Substitutions in a nanobody against bacterial ThiS

The starting design is a 126-residue nanobody (VHH) modelled against the bacterial thiamine biosynthesis protein ThiS.

Target sequence: MVLKINGEEKNIYSSINLAELLLELEIVSPHCAVALNQEVVPSSKLKQTKIHDGDNVEIVHAVGGGL

Starting design: QVQLQESGGGLVQAGGSLRLSCAASGNISSIDVMGWYRQAPGKERELVASIIDPDDTNYADSVKGRFTISRDNAKNTVYLQMNSLKPEDTAVYYCAALKIDPPDGDEYGFTPKIYWGQGTQVTVSS

Modelled complex:
């Protein structure tokens, strides 16, 4: 599938939820949050929030602290 | 922290089978996702299989029906059973784990913690 991740199109081959996506993308952050199609996703729901072809994912990083 | 140790790689003829193991140690009580990735020479690393729960597994299309991921929580070990191996499966196989580590009182924010094993070579000869 192809997702838009922080404004860039990326090929995602096997991830079906946001938690797997973070692993596939190898996200490194001292603190971040995830929005799916402009809605911020609670961290407790990342494993159960599915992704589909054409979804817009924003990973918002904090510098030196939390959001 | 979490340490991951792969084992079970080796040389095998096409059509054969191997079982990879990934033992997790350290602070493992809240690992959210575990998976296997592979990287062939000159190619990008790709997801092979991932597991959240015994009923929540995912596979790359190239391995569906041939590979099975499973998890033994008592041993904190993830397995990849590889059947009907092809020369195209030749790669270094890496175990990976993700912890989602939300701070207290933050509904949306978290610290992703990702751990990688050292890799184990799988070579499938024709």
């Amino acid at each position: 599938m192809v997702l838009k991740i922080n404004g860039e199109e990326k090929n995602i081959y096997s991830s079906i939820n946001l938690a797997e996506l973070l692993l596939e993308l190898e996200i490194v952050s001292p603190h971040c949050a995830v929005a799916l199609n402009q809605e911020v996703v609670p961290s407790s729901k990342l494993k159960q929030t599915k992704i589909h072809d054409g979804d817009n994912v924003e990973i918002v990083h904090a510098v030196g602290g939390g959001l | 922290q979490v340490q991951l140790q792969e084992s079970g790689g080796g040389l095998v003829q096409a059509g054969g089978s191997l079982r990879l193991s990934c033992a997790a140690s350290g602070n493992i009580s809240s690992i959210d996702v575990m998976g296997w990735y592979r990287q062939a020479p000159g190619k990008e690393r790709e997801l092979v299989a991932s597991i959240i729960d015994p009923d929540d597994t995912n596979y790359a299309d190239s391995v569906k029906g041939r590979f099975t991921i499973s998890r033994d929580n008592a041993k904190n070990t993830v397995y990849l059973q590889m059947n009907s191996l092809k020369p195209e499966d030749t790669a270094v196989y890496y175990c990976a784990a993700l912890k989602i580590d939300p701070p207290d009182g933050d509904e949306y924010g978290f610290t992703p913690k990702i751990y990688w094993g050292q890799g184990t070579q799988v070579t499938v000869s024709s």

All structures here are computer models, and all binding effects are predicted from them rather than measured. Numbering is sequential along each chain and follows no antibody scheme.

The binder lays its long CDR3 across the target, with Phe110 against target Leu22, Leu46 and the Cys32 to Val34 strand. Binder Val33, Tyr37, Leu98 and Ile114 gather around Leu23 on a target helix, while CDR2 faces Glu20 on the same helix. Salt bridges join binder Asp32 to target Lys47 and binder Arg45 to target Glu26. Each candidate makes substitutions in the current lead, the best binder so far, initially this design.

1. N58S changes a CDR2 asparagine that hydrogen-bonds to target Ser14 and Glu20 and rests on Ile16; G109Y changes a CDR3 glycine that grazes target His31, Cys32 and Ser43. Predicted binding by this candidate resembles that of the starting design, which is kept. Binder Ser58 retains only the Glu20 bond, while Tyr109 reaches target Cys32, Ala33 and Ala62. Gains and losses may cancel.

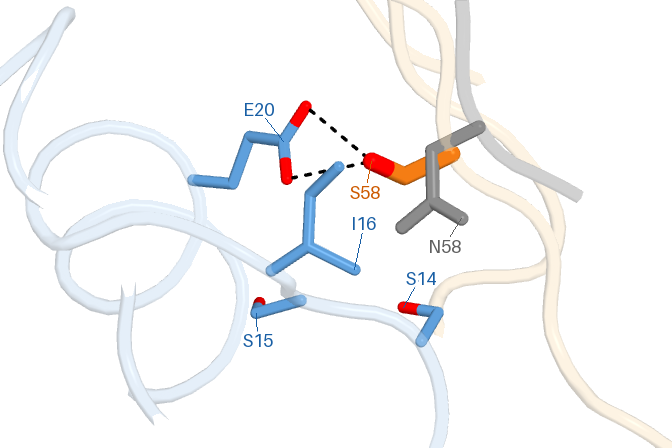
N58S beside target Ser14, Ile16 and Glu20, with the old side chain gray, the new one orange and target residues blue. Each close-up shows one of several predicted models, with close polar atoms joined by dashes; the text follows the consensus of the predictions, so the two can differ.

2. I52L alters a CDR2 contact with target Lys47, and G109S replaces the glycine near target His31. The modelled complex shows essentially unchanged binding, so neither is retained. Binder Leu52 touches target Glu20 as well as Lys47, and Ser109 makes only glancing contact. Binder Pro103 and Asp106 let go of target His31, possibly offsetting the added packing.

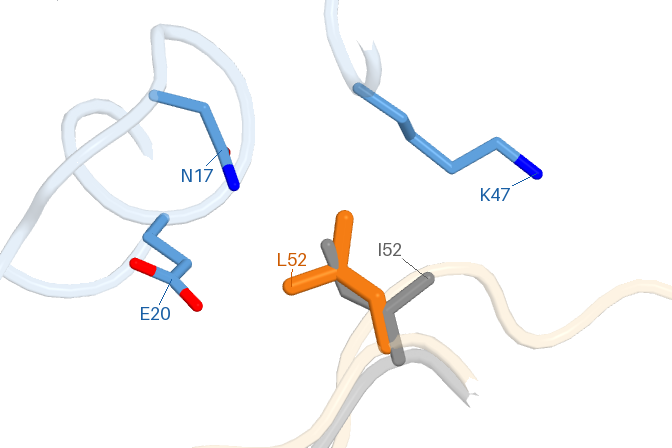
I52L with target Asn17, Glu20 and Lys47.

3. D56S removes a CDR2 carboxylate close to target Glu20, and P103I replaces a CDR3 proline lying against target His31. Predicted binding improves, and this candidate becomes the current lead. Binder Ser56 has no steady partner, and Ile103 still meets target His31. Relief of repulsion between negative charges is a plausible cause, although neither substitution is tested alone.

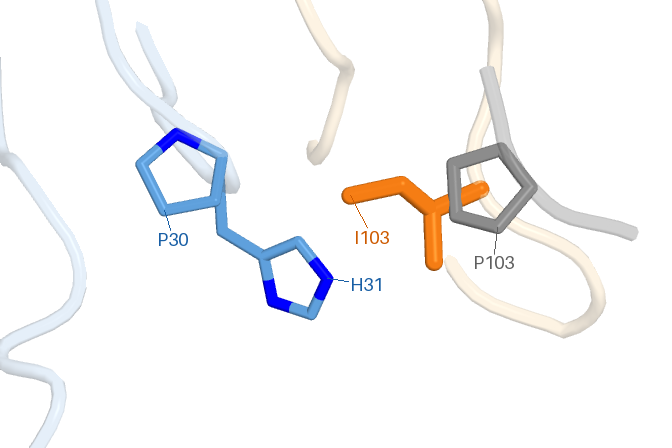
P103I beside target Pro30 and His31.

4. N58G strips away the side chain facing target Ser14, Ile16 and Glu20; Y108L replaces a CDR3 ring spanning target Val40, Val41 and Pro42. Computed binding is about unaltered, and the current lead stays. Binder Gly58 scarcely reaches the target, while Leu108 keeps target Val40 and Pro42. Leucine may preserve enough of the nonpolar cover over this loop.

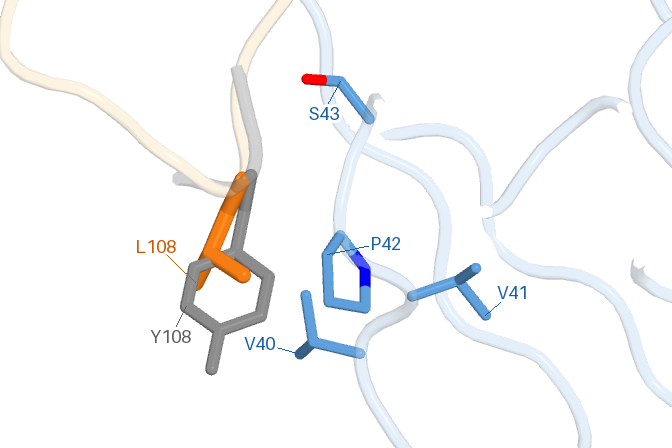
Y108L along target Val40 to Ser43.

5. D32Q neutralizes the CDR1 partner of target Lys47, and F110T removes the ring nestled among target Leu22, Cys32, Ala33, Val34, Ser43 and Leu46. Predicted binding trails that of the current lead. The salt bridge disappears, and binder Thr110 keeps its backbone hydrogen bond but packs only against target Cys32 and Leu46. A small polar residue probably underfills this hydrophobic site, though the lost charge pair may also matter.

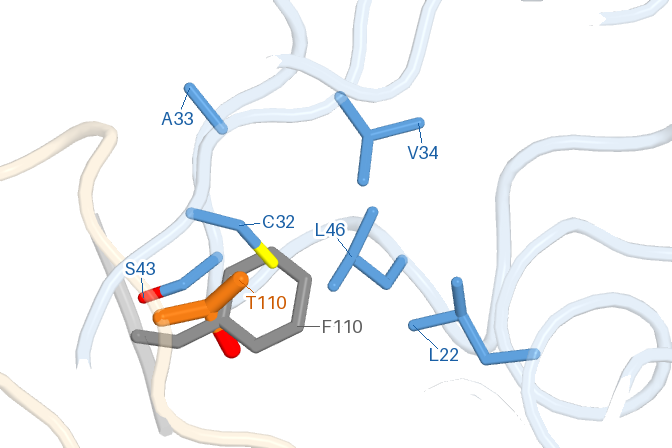
F110T among target Leu22, Cys32, Ala33, Val34, Ser43 and Leu46.

6. I52T puts a hydroxyl where isoleucine touches target Lys47, and P112V replaces a CDR3 proline resting on target Ile27 and Cys32. The complex shows improved predicted binding, and both substitutions join the current lead. Binder Thr52 hydrogen-bonds to target Glu20, which loses its bond to binder Ser50. Binder Val112 lies along target Ile27 to Ser29 and forms a backbone hydrogen bond with Ser29, perhaps because valine has the amide hydrogen that proline lacks. Either change could account for the gain.

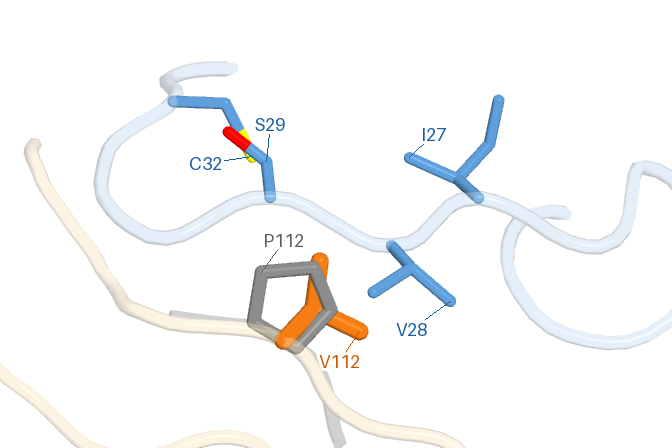
P112V with target Ile27, Val28, Ser29 and Cys32.

7. T52N exchanges the threonine contacting target Glu20 and Lys47, and A96G deletes a CDR3 methyl group that brushes target Leu23. Modelled binding deteriorates, and the candidate is dropped. Binder Asn52 loses both the hydrogen bond and the packing, while Gly96 has no lasting contact. Polarity alone seems insufficient at position 52, although glycine might also loosen the base of CDR3.

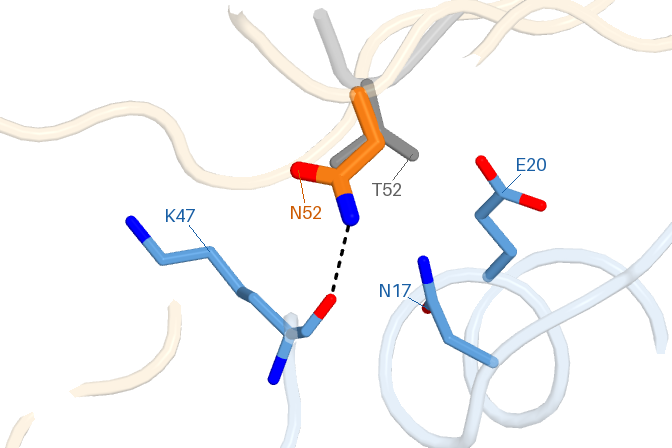
T52N near target Asn17, Glu20 and Lys47.

8. G35F adds a ring at a CDR1 glycine just within reach of target Leu23; L98M changes the CDR3 leucine seated on target Leu22 and Leu23. Predicted binding is reduced, leaving the current lead in place. Binder Met98 keeps both partners and Phe35 meets target Glu20 and Leu23, but binder Val33 loses its packing on that helix. The ring may simply displace an existing contact, and methionine may fit less well.

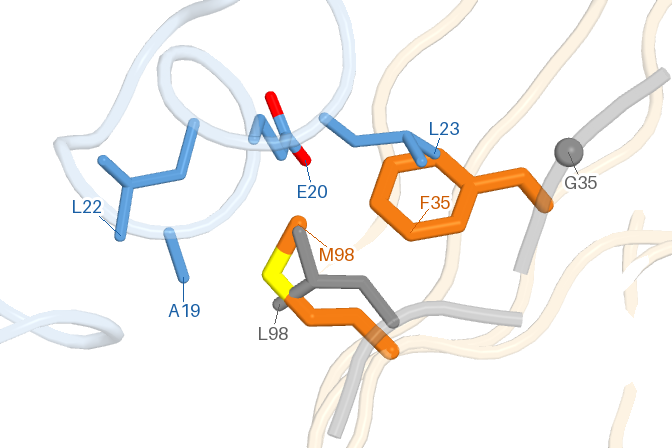
L98M and G35F against target Ala19, Glu20, Leu22 and Leu23.

9. I100F and I114F enlarge two CDR3 isoleucines, the first on target Ala19 and Leu46, the second on target Leu23, Glu26 and Val28. Computed binding falls short of that of the current lead. Binder Phe100 adds target Leu22, Phe114 loses target Val28, and binder Asp32 no longer packs against target Lys47. One or both rings may be too bulky for these sites.

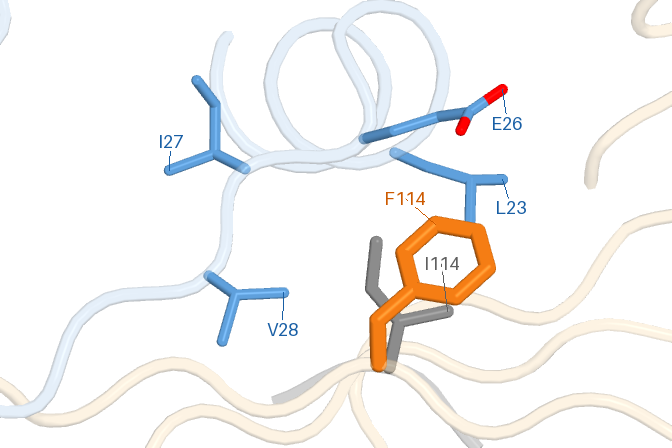
I114F beside target Leu23, Glu26, Ile27 and Val28.

10. Y59F removes the hydroxyl of a CDR2 tyrosine skimming target Tyr13 and Ser14; L98F enlarges the leucine on target Leu22 and Leu23. The modelled complex shows severely impaired binding, and neither is kept. Binder Phe59 remains peripheral, whereas Phe98 extends to target Glu26, and binder Val112 loses its packing on target Val28 and Ser29. Crowding at position 98 seems the likelier cause, since an oversized central residue can push its neighbours off the target.

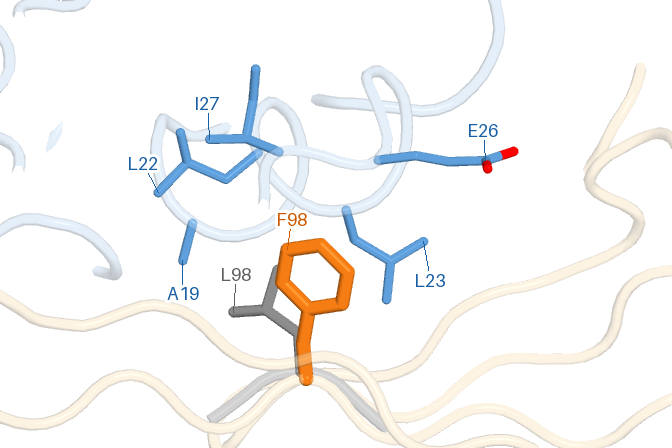
L98F with target Ala19, Leu22, Leu23, Glu26 and Ile27.

11. Y59R puts a charge at the site skimming target Tyr13 and Ser14, and G109P stiffens the glycine lying lightly by target His31 to Ala33 and Ser43. Predicted binding worsens, so the current lead stands. Binder Arg59 gains no partner; Pro109 presses on target His31, which loses its hydrogen bond to binder Asp106. Proline's restricted backbone may distort this part of CDR3.

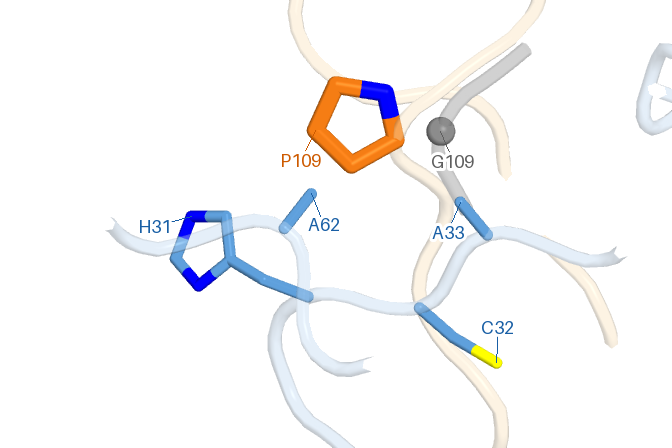
G109P near target His31, Cys32, Ala33 and Ala62.

12. N58R replaces the asparagine bonded to target Ser14 and Glu20, and P102L replaces a CDR3 proline in faint contact with target Ser43. Expected binding is effectively unaltered, and neither is carried forward. Binder Arg58 forms a salt bridge with target Glu20, and Leu102 reaches target Ser43 and Ser44. Binder Thr52 loses its own Glu20 bond, so the glutamate may merely trade partners.

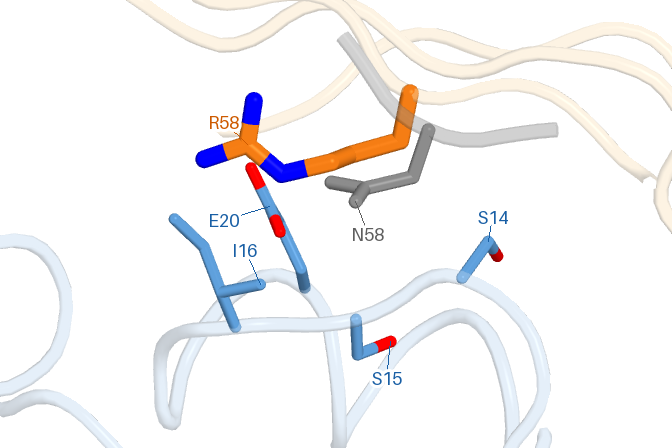
N58R with target Ser14, Ser15, Ile16 and Glu20.

13. S50T adds a methyl to the CDR2 serine bonded to the backbone of target Ser14; I100V shortens the side chain on target Ala19 and Leu46. Predicted binding is close to that of the current lead, which remains. Binder Thr50 now leans on target Glu20, and Val100 largely withdraws. Binder Leu98 picks up target Ala19, which may compensate.

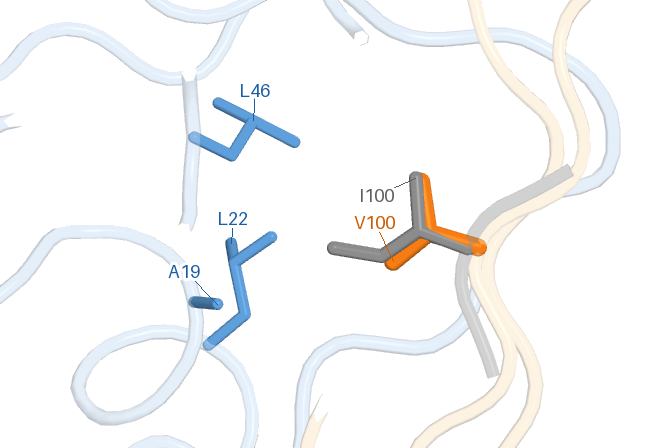
I100V beside target Ala19, Leu22 and Leu46.

14. L98I moves the branch point of the side chain on target Leu22 and Leu23; E107T changes a CDR3 residue whose backbone pairs with target Ser43. The complex shows impaired computed binding and is set aside. Binder Ile98 keeps both partners, and Thr107 keeps the backbone pairing and adds target Pro42. These contacts do not explain the decline.

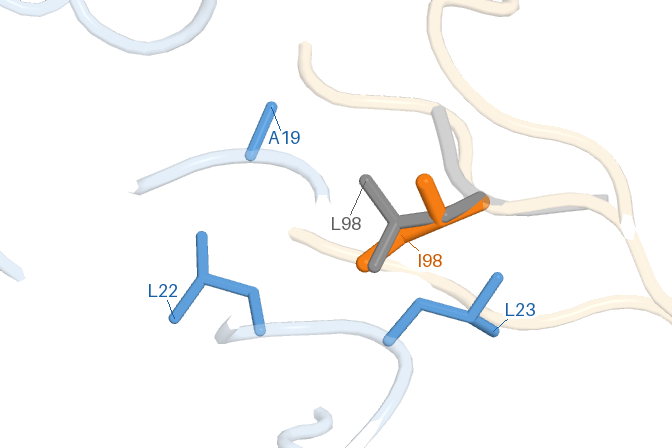
L98I against target Ala19, Leu22 and Leu23.

15. G105Y replaces a CDR3 glycine with no regular target contact, and I114V trims the residue on target Leu23, Glu26 and Val28. Modelled binding weakens, and the current lead is retained. Binder Tyr105 finds no partner either, while Val114 loses target Glu26. Shorter reach at position 114 could be responsible, as could reduced loop flexibility at 105.

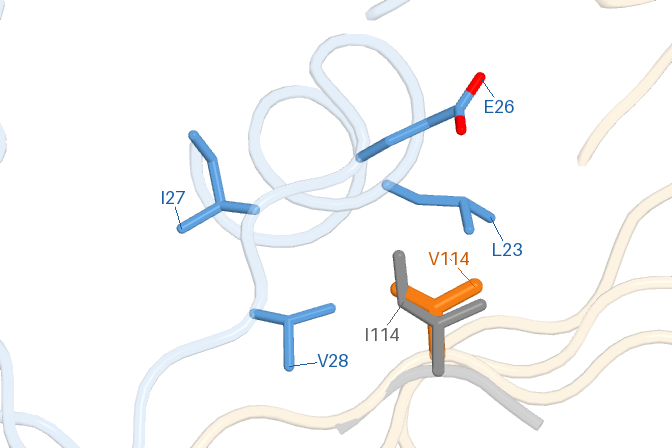
I114V with target Leu23, Glu26, Ile27 and Val28.

16. E107G removes the side chain from the backbone partner of target Ser43, and G109S adds a small polar one near target His31. Predicted binding is much the same, so neither is adopted. Binder Gly107 still pairs with target Ser43, suggesting that the glutamate side chain is dispensable. Binder Ser109 hydrogen-bonds to target His31 in place of binder Asp106, apparently an even exchange.

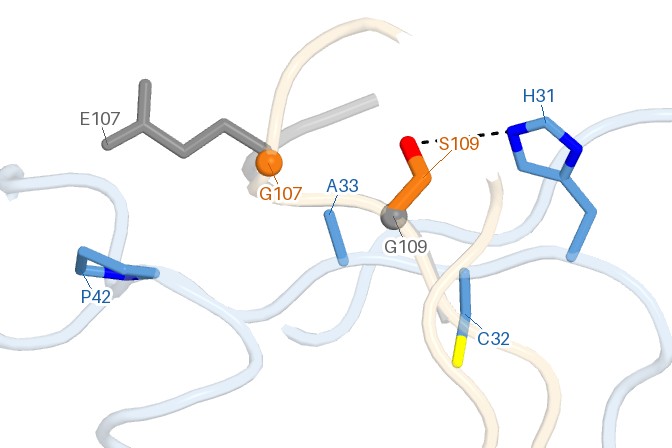
G109S and E107G near target His31, Cys32, Ala33 and Pro42.

17. L98M places a flexible chain where leucine meets target Leu22 and Leu23, and G109V places a branched one at the glycine bordering target His31 to Ala33. Computed binding lags behind that of the current lead. Binder Met98 adds target Ala19; Val109 rests on target His31, which loses its bond to binder Asp106. Like proline, valine has no side-chain group to replace that bond, but candidate 2 loses it without a net penalty, so backbone strain or the methionine may matter more.

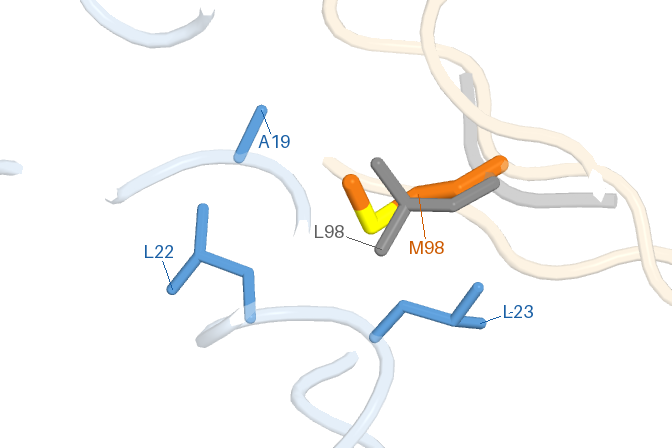
L98M beside target Ala19, Leu22 and Leu23.

18. Y59N shrinks the tyrosine at the edge of target Tyr13 and Ser14, and I103V shortens the isoleucine on target His31. The complex shows little change in predicted binding, and the current lead stays. Both new residues keep the same partners, and binder Thr52 gains a hydrogen bond to target Asn17. Neither substituted position appears to need its full bulk.

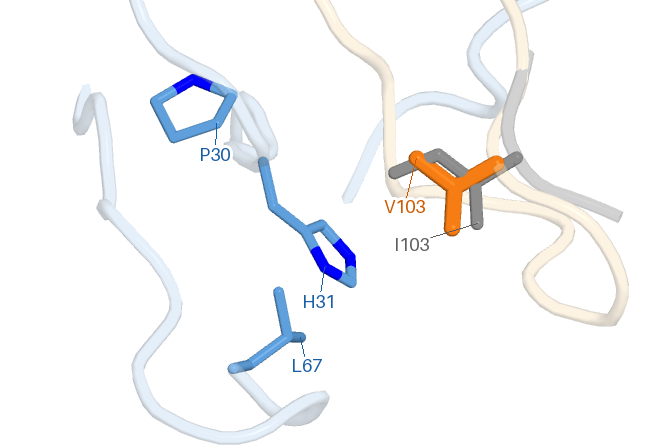
I103V with target Pro30, His31 and Leu67.

19. S56F replaces a serine that, in the current lead, hydrogen-bonds to target Glu20; Y108I replaces the ring across target Val40 to Pro42. Predicted binding deteriorates, and the candidate is discarded. Binder Phe56 loses the bond, and Ile108 shifts to target Ala33 and Val40. A nonpolar ring probably suits the glutamate poorly, and isoleucine gives up the target Pro42 contact that leucine keeps in candidate 4. Either could contribute.

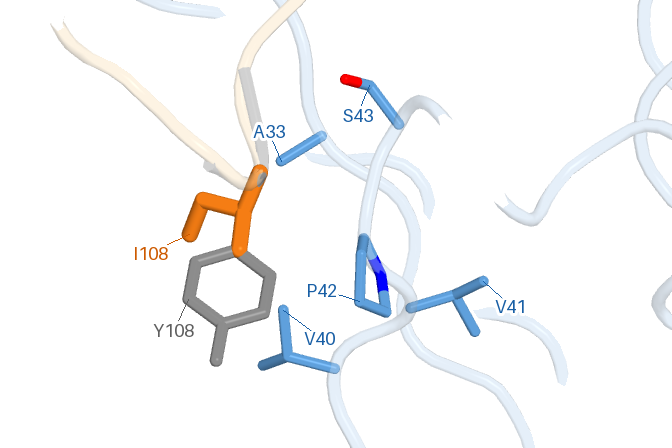
Y108I beside target Ala33 and Val40 to Ser43.

The best design overall is candidate 6, carrying I52T, D56S, P103I and P112V. Its predicted binding is far better than that of the starting design, and its interface is modelled with moderate confidence.

Final design: QVQLQESGGGLVQAGGSLRLSCAASGNISSIDVMGWYRQAPGKERELVASITDPDSTNYADSVKGRFTISRDNAKNTVYLQMNSLKPEDTAVYYCAALKIDPIDGDEYGFTVKIYWGQGTQVTVSS

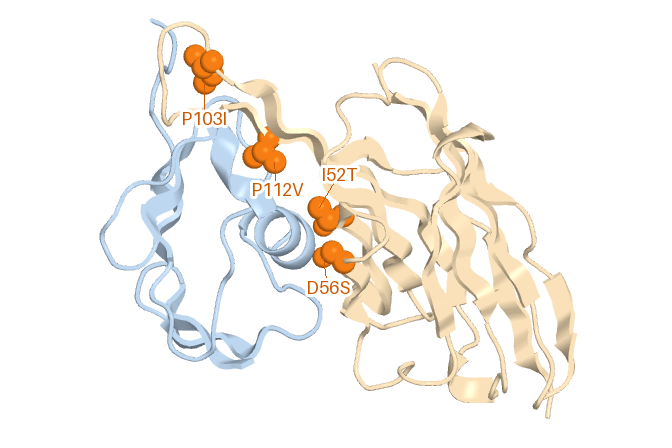
The whole final complex, with the target pale blue, the binder pale orange and side chains that differ from the start as orange spheres.

Because substitutions come in pairs, preferences at single positions are inferences. The predictions favor a closely fitted hydrophobic centre: binder Phe110 against the target's Cys32 to Val34 strand, Leu98 on target Leu22 and Leu23, and Ile114 spanning target Leu23, Glu26 and Val28. Every candidate that alters one of these three fares worse, even when it gains contacts. Binder position 108 suits tyrosine or leucine over target Val40 and Pro42. Backbone hydrogen bonds run from binder positions 107, 110 and 112 to target Ser43, Cys32 and Ser29, with valine favored over proline at 112.

Around target Glu20, the predictions favor small, neutral hydrogen-bond donors such as binder Thr52 and Ser56, with the salt bridges to target Lys47 and Glu26 left in place. Binder position 58 is permissive, and 109 accepts glycine, serine or tyrosine. The models argue against a negative charge or an aromatic ring at 56, proline or valine at 109, a small polar residue at 110, and new aromatic bulk around target Leu23.